The target is a DUF3221 domain-containing protein from Bacillales, possibly a single domain of it.

Target sequence: MEHQEGVIVDIKELSDGINQILVIPNILPEDISNKKLDELIKLAQEKGGAYYSFEIGKYVDFQVGTHVIVYWDGSQLDSNPPQRGLDKVDIISK

Starting nanobody, numbered sequentially along the chain: QVQLQESGGGLVQAGGSLRLSCAASGSISSIDVMGWYRQAPGKEREFVAGIRRSGRAFYADSVKGRFTISRDNAKNTVYLQMNSLKPEDTAVYYCAVLPQEVNEDTGSIVGLRNYWGQGTQVTVSS

Backbone model:
Amino acid sequence: MEHQEGVIVDIKELSDGINQILVIPNILPEDISNKKLDELIKLAQEKGGAYYSFEIGKYVDFQVGTHVIVYWDGSQLDSNPPQRGLDKVDIISK
Amino acid sequence: QVQLQESGGGLVQAGGSLRLSCAASGSISSIDVMGWYRQAPGKEREFVAGIRRSGRAFYADSVKGRFTISRDNAKNTVYLQMNSLKPEDTAVYYCAVLPQEVNEDTGSIVGLRNYWGQGTQVTVSS
Repeated sequence: MEHQEGVIVDIKELSDGINQILVIPNILPEDISNKKLDELIKLAQEKGGAYYSFEIGKYVDFQVGTHVIVYWDGSQLDSNPPQRGLDKVDIISK
Repeated sequence: QVQLQESGGGLVQAGGSLRLSCAASGSISSIDVMGWYRQAPGKEREFVAGIRRSGRAFYADSVKGRFTISRDNAKNTVYLQMNSLKPEDTAVYYCAVLPQEVNEDTGSIVGLRNYWGQGTQVTVSS
């Protein structure tokens, strides 16, 4: 199982019943303040961030700015940032 | 403020069935997703099933085909029909409501929170 440590910078409902989070490594929660989504996507591209999707309700108790370790099976869609299925999340700090 | 009242837990033989209920009251107009989590002794709480106000249901892989979640929107009540129960289903089952925190100006989701019931024990004997 692959993993990445990072900060959640965006949360959306990708399609009916699927949530998606954007996670960027090697940043602080302060680095996302006052940034628009297009700026956050560019930052993710620069820092090696990725999208992680999961069924709505499966993972909860986090917010934009939460520091996490995300886990996936190594499979991805090769967009930039890449898109991955979320298998597990550990909350490090808010 | 949301109040959750769970019922329906108990002791059952392997292969048997139970039906859990959870009624929500209070500030419920913004609640879209209701669901169930469970926690076995010595393990982390895990997702079991969820259902939207629309009726769309989704399940953890470990319970697919055996458990069915349903919802009565008029009563603000969610049900979990648990069939073909196994000893590994033994756990405290928690009703949960899963509000999304949104930025009111943009509609963007800023957080995924949940509120828990007190839990109901399900014990499946061999």

Every structure here, and every gain, loss or tie in binding, is computed rather than measured.

## Val33→Met

In the binder's CDR1, Val33 rests against target Ile56. Once Val33→Met is adopted, the binder is predicted to bind much more tightly, and this variant becomes the baseline.

Met33 touches the same isoleucine, and its longer, flexible side chain may fit it more snugly. Nearby packing shifts too: binder Tyr37 and Phe58 pick up target Gly57 and Gly17, respectively, while some contacts with target Lys58 and Val60 fade.

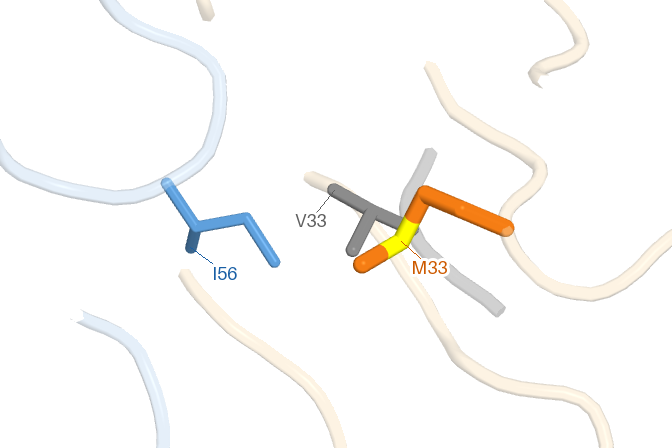
Val33→Met beside target Ile56, with the old side chain gray, the new one orange and target residues blue. Each close-up shows one of several predicted models, with close polar atoms joined by dashes; a bond that most other predictions lack is treated as absent in the text.

## Arg52→Trp and Ile109→Arg

Binder Arg52, in CDR2, forms a salt bridge with target Glu13, while Ile109, in CDR3, lies against target Ile11 and Lys12. The predicted consequence of substituting both is greatly weakened binding.

The model cannot place this variant reliably. Tryptophan gives up a charge pair and arginine brings positive charge toward the target's lysine, so either could be responsible.

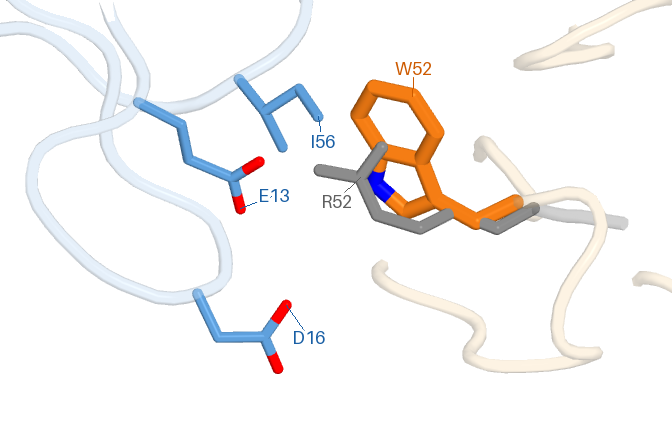
Arg52→Trp overlaid on the baseline pose, near target Glu13, Asp16 and Ile56.

## Gly111→Ile

CDR3's Gly111 only grazes target Ile11, Phe62 and Gln63. Given Gly111→Ile, the variant is expected to fall far short of the baseline.

Isoleucine packs against target Gln63, but binder Trp116 loses its hydrogen bond to target Asp61. Gly111 lies between binder Val110 and Leu112, which both hydrogen-bond backbone to backbone with the target. That arrangement may need glycine's small size or its freedom to bend.

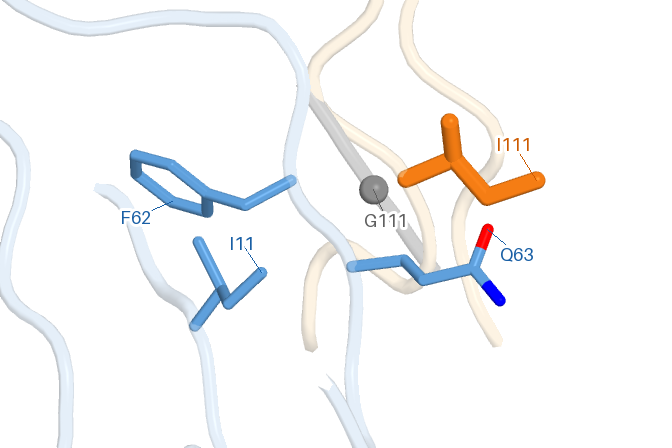
Gly111→Ile with target Ile11, Phe62 and Gln63.

## Arg56→His and Arg113→Thr

Binder Arg56, in CDR2, makes a salt bridge with target Asp16, and CDR3's Arg113 touches and hydrogen-bonds to target Gln63. These substitutions probably leave the binder holding on far less tightly.

No dependable binding mode emerges. Both replacements are shorter and largely uncharged, so lost reach and charge are plausible causes.

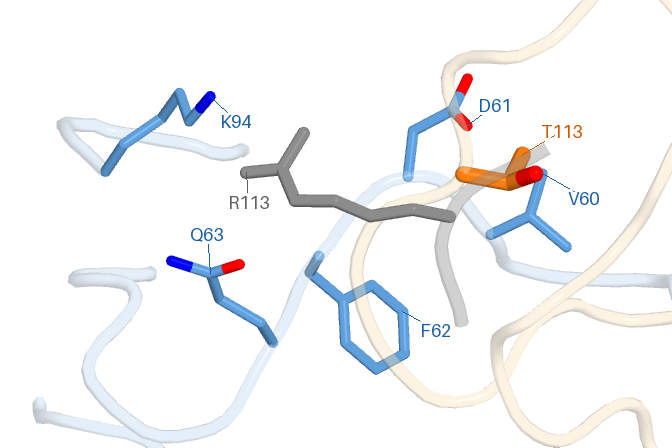
Arg113→Thr overlaid on the baseline pose, near target Asp61, Phe62 and Gln63.

## Arg113→Leu and Asn114→Pro

Next to binder Arg113 and its bond to target Gln63, Asn114 contacts target Val60 and donates a backbone hydrogen bond to Asp61. For this variant, the modelled interface binds better, and both substitutions enter the baseline.

Those hydrogen bonds give way to packing. Leu113 lies along target Asp61, Phe62 and Gln63, Pro114 meets Val60 and Asp61, and binder Leu112 regains target Val60. Proline may steady the end of CDR3, though it is not tested alone.

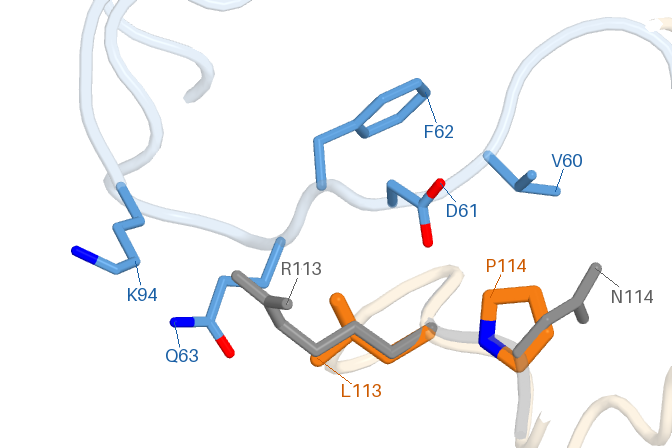
Arg113→Leu and Asn114→Pro along target Val60 through Gln63.

## Phe58→Leu and Leu112→Glu

Binder Phe58, in CDR2, covers target Gly17 and Ile56. Leu112 nestles among target Ile11, Phe54, Val60 and Phe62, its backbone bonded to Asp61 and Phe62. With both substituted, the binder is predicted to bind much more loosely.

The variant's position on the target is uncertain. Glutamate is the likelier culprit, since burying a charge among hydrophobic side chains is costly.

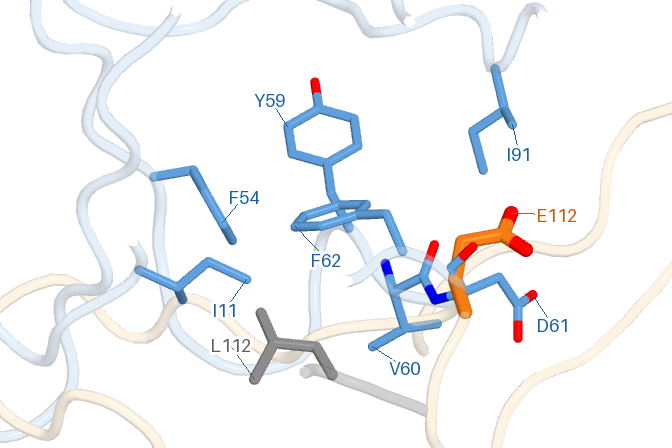
Leu112→Glu overlaid on the baseline pose, among target Ile11, Phe54, Val60 and Phe62.

## Met33→Leu and Phe58→Thr

Binder Met33 and Phe58 both touch target Ile56, and Phe58 also reaches Gly17. The computed consequence is roughly preserved binding, and the baseline stays as it is.

Leu33 keeps the contact with target Ile56, while Thr58 meets target Glu55 instead. Binder Phe47 and Arg56 add packing on target Lys58 and Asp16, respectively. An aromatic ring at binder position 58 seems dispensable, at least alongside Leu33.

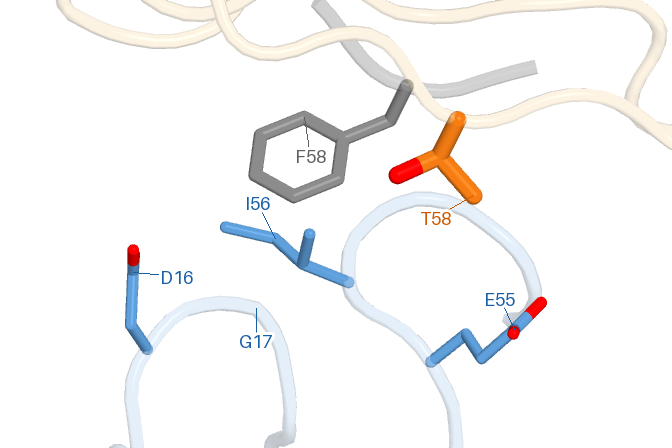
Phe58→Thr near target Gly17, Glu55 and Ile56.

## Ala57→Leu and Leu113→Arg

Binder Ala57, in CDR2, has no lasting contact with the target, while Leu113 lies along target Asp61 through Gln63. Given these substitutions, the variant is expected to surpass the baseline, and both are carried forward.

The restored Arg113 keeps leucine's contacts and recovers the hydrogen bond to target Gln63, as suits a long side chain with a polar tip. Leu57 still makes no steady contact, so any contribution is probably indirect. Binder Arg52 gains packing on target Ile56, although CDR3 loses hydrogen bonds to target Asp10 and Ile11.

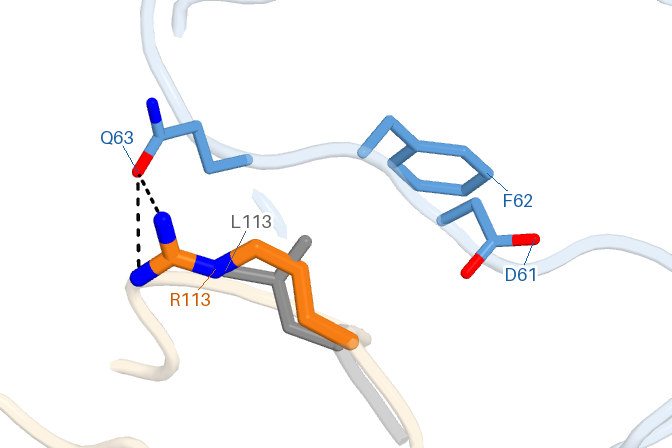
Leu113→Arg with target Asp61, Phe62 and Gln63.

## Gly111→Lys and Arg113→Tyr

Binder Gly111 skims the surface near target Gln63, the residue to which Arg113 hydrogen-bonds. Replacing both probably leaves the binder attached far less tightly.

Lys111 leans on target Gln63, and Tyr113 keeps arginine's packing without its hydrogen bond. CDR3 regains its bonds to target Asp10 and Ile11, but binder Tyr37, Arg52 and Pro114 each lose packing. The result fits a need for glycine, though tyrosine may contribute.

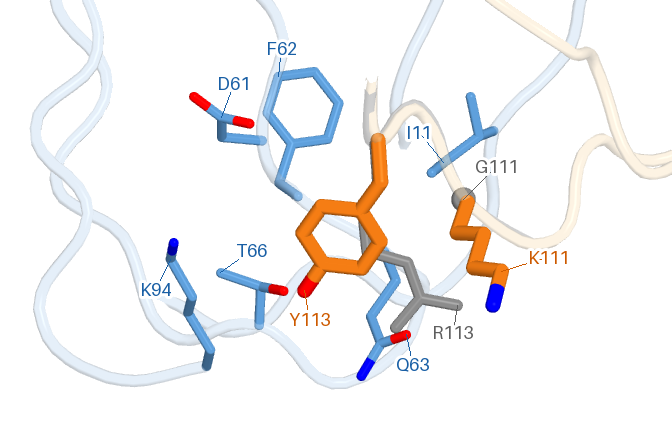
Gly111→Lys and Arg113→Tyr near target Ile11, Asp61, Phe62 and Gln63.

## Arg56→Asn and Gly111→Asp

Binder Arg56 now both packs against target Asp16 and pairs with its charge, while Gly111 makes only glancing contact. For this variant, the modelled interface binds much worse.

Asn56 offers target Asp16 a neutral hydrogen bond in place of the salt bridge. Asp111 meets target Gln63, and binder Trp116 lets go of target Asp61. Both ends of the interface appear to suffer.

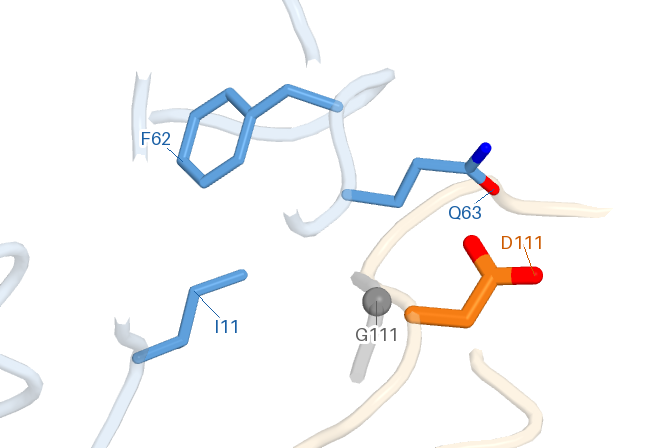
Gly111→Asp beside target Ile11, Phe62 and Gln63.

## Gly111→Val and Leu112→Ile

Beside the lightly engaged Gly111, binder Leu112 reaches target Ile11, Phe54 and Phe62. Once both substitutions are made, the binder is predicted to bind far more loosely.

Val111 contacts target Gln63. Ile112 retains the backbone hydrogen bonds but trades target Phe54 for Val60. Both new side chains branch close to the backbone, which may restrict the loop's shape.

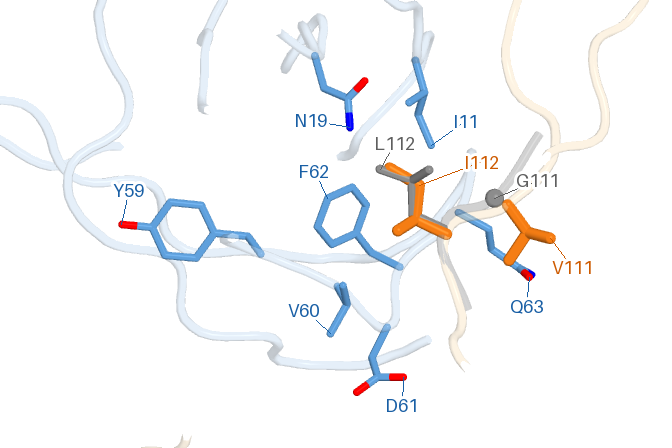
Gly111→Val and Leu112→Ile near target Ile11, Val60, Phe62 and Gln63.

## Ile109→Phe and Gly111→Asp

Binder Ile109 sits on target Ile11 and Lys12, with Gly111 just brushing Ile11, Phe62 and Gln63. The expected consequence of this pair is sharply weakened binding.

Phe109 extends to target Glu13 and forms a backbone hydrogen bond with Ile11, while Asp111 makes little contact. The binder shifts, costing Arg52 its salt bridge to target Asp16 and Leu112 its contact with target Phe54. Those losses may outweigh the local gains.

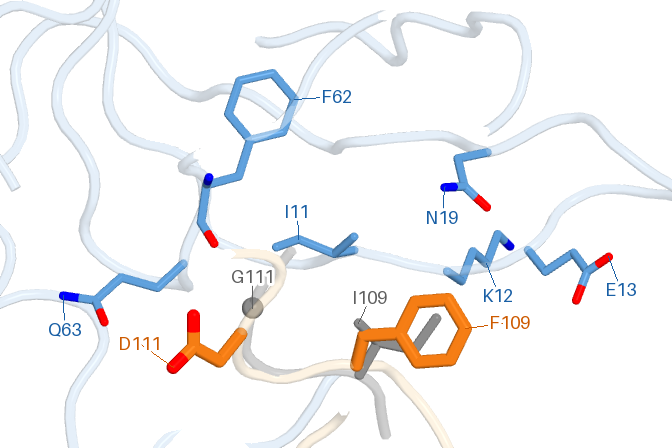
Ile109→Phe and Gly111→Asp near target Ile11, Lys12, Glu13 and Gln63.

## Arg56→Tyr and Leu112→Gln

Binder Arg56 pairs with target Asp16, and Leu112 occupies the target's hydrophobic patch. Given these substitutions, the variant is expected to trail the baseline by a wide margin.

Tyr56 touches target Asp16 but cannot form a salt bridge. Gln112 keeps the backbone bonds and hydrogen-bonds to target Asn19, yet loses Ile11 and Phe54. A new polar contact seems poor compensation for the lost charge pairing and nonpolar packing.

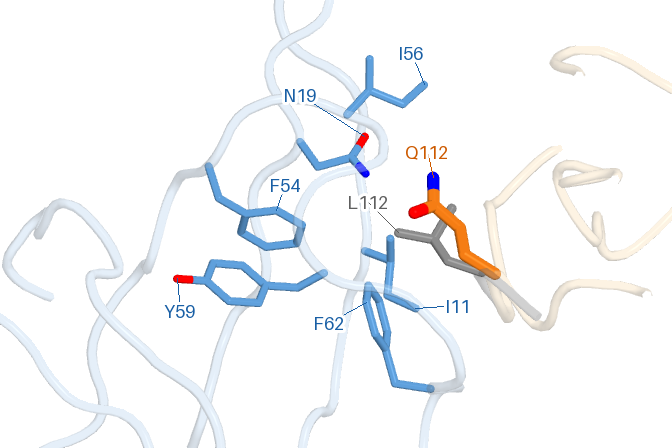
Leu112→Gln among target Ile11, Asn19, Phe54 and Phe62.

## Arg56→Thr and Pro114→Val

This variant replaces binder Arg56, the partner of target Asp16, and Pro114, which rests on target Val60 and Asp61. It probably binds much less tightly.

Thr56 scarcely reaches target Asp16. Val114 keeps proline's contacts and restores the backbone hydrogen bond to target Asp61, but the binder moves and Leu112 loses target Ile11. The missing salt bridge, a looser CDR3 or both could explain the drop.

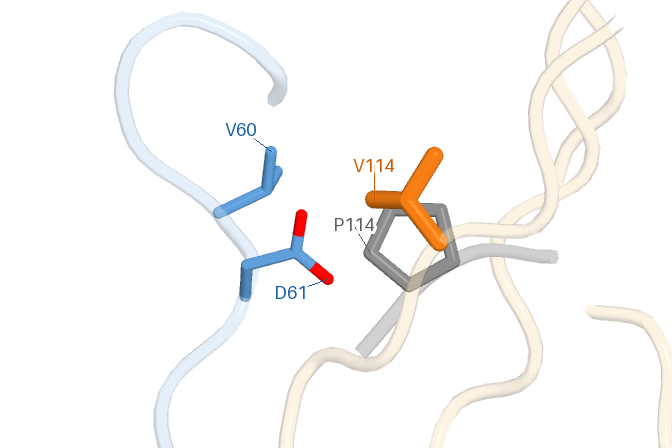
Pro114→Val with target Val60 and Asp61.

## Gly111→Asp

Here the only substitution is at binder Gly111, in light contact with target Ile11, Phe62 and Gln63. The modelled interface binds far worse.

Asp111 presses on target Gln63 and the pose shifts, with binder Tyr37, Arg52 and Arg113 all losing packing. Aspartate is thus damaging by itself, so the earlier variants containing it say little about their other substitutions.

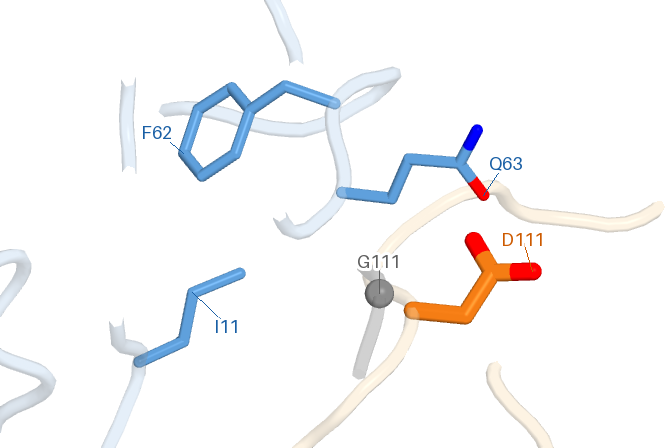
Gly111→Asp next to target Ile11, Phe62 and Gln63.

## Glu104→Asp and Gly111→Tyr

Binder Glu104, in CDR3, has no consistent target partner, and Gly111 lies just at the target's surface. With both substitutions in place, the binder is predicted to bind much more loosely.

The model settles on no trustworthy arrangement. Tyrosine is the natural suspect, given how smaller replacements for this glycine fare.

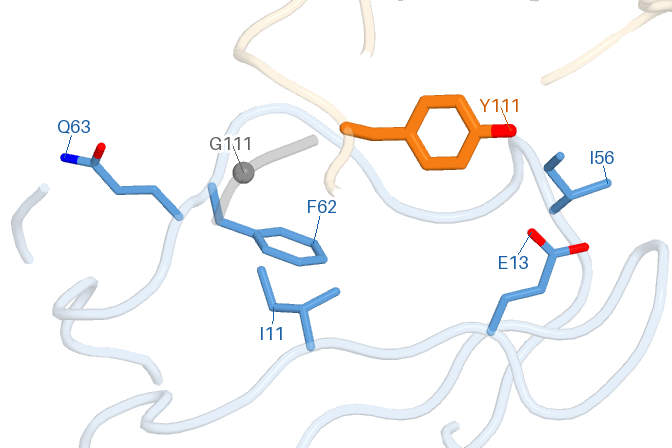
Gly111→Tyr overlaid on the baseline pose, near target Ile11, Phe62 and Gln63.

## Met33→Glu and Arg52→Gln

Binder Met33 and Arg52 both touch target Ile56, and Arg52 forms salt bridges with target Glu13 and Asp16. The computed consequence of replacing them is severely weakened binding.

This variant cannot be positioned with confidence either. Removing a positive charge and adding a negative one likely suits this acidic region poorly, and glutamate is an awkward partner for isoleucine.

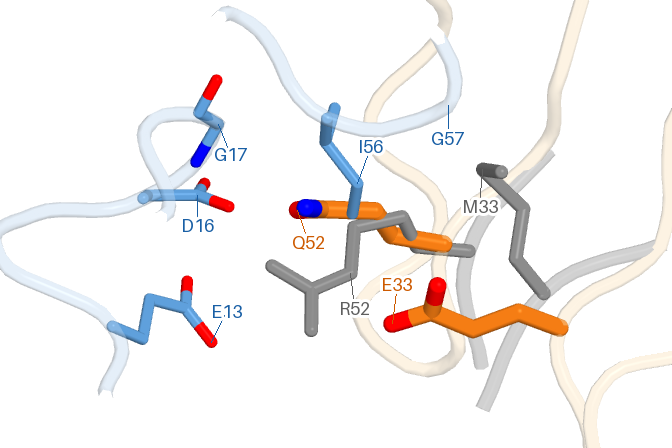
Met33→Glu and Arg52→Gln overlaid on the baseline pose, near target Glu13, Asp16 and Ile56.

## What the predictions favor

The best design carries Val33→Met, Ala57→Leu and Asn114→Pro, with Arg113 back in place. Its interface is modelled with confidence, and it is predicted to bind far better than the starting nanobody.

Final sequence: QVQLQESGGGLVQAGGSLRLSCAASGSISSIDMMGWYRQAPGKEREFVAGIRRSGRLFYADSVKGRFTISRDNAKNTVYLQMNSLKPEDTAVYYCAVLPQEVNEDTGSIVGLRPYWGQGTQVTVSS

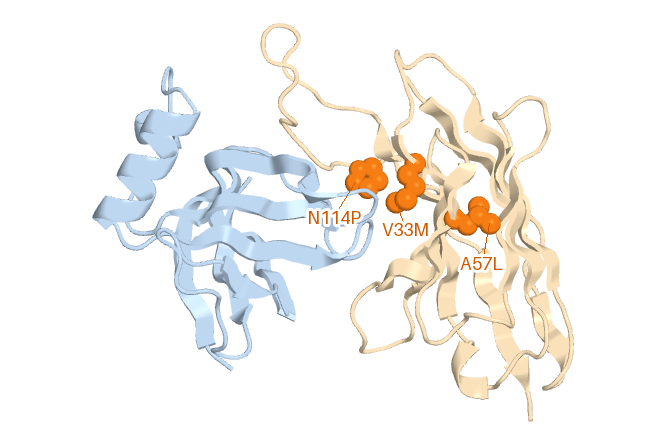
The final complex, with the target pale blue, the binder pale orange and side chains that differ from the start as orange spheres.

Around target Ile56, the predictions favor a nonpolar side chain at binder position 33: methionine, or perhaps leucine. Binder position 58 appears more forgiving. Target Glu13 and Asp16 call for long, positively charged partners, supplied by binder Arg52 and Arg56. Every variant replacing either arginine fares much worse, although each also carries another substitution.

In CDR3, the predictions favor backbone hydrogen bonds from Val110 and Leu112 to target Asp61, Phe62 and Val64, with the leucine side chain tucked against target Ile11, Phe54 and Phe62. Binder Ile109 covers target Ile11 and Lys12, while Arg113, Pro114 and framework Trp116 line target Val60 through Gln63. Framework Tyr37 holds target Gly57, and Arg45 pairs with target Asp61.

The changes to avoid are losing positive charge at binder positions 52 and 56, putting a polar residue at 112 and, most clearly, adding a side chain at 111. Glycine makes little contact there, yet every variant that replaces it is predicted to bind far worse.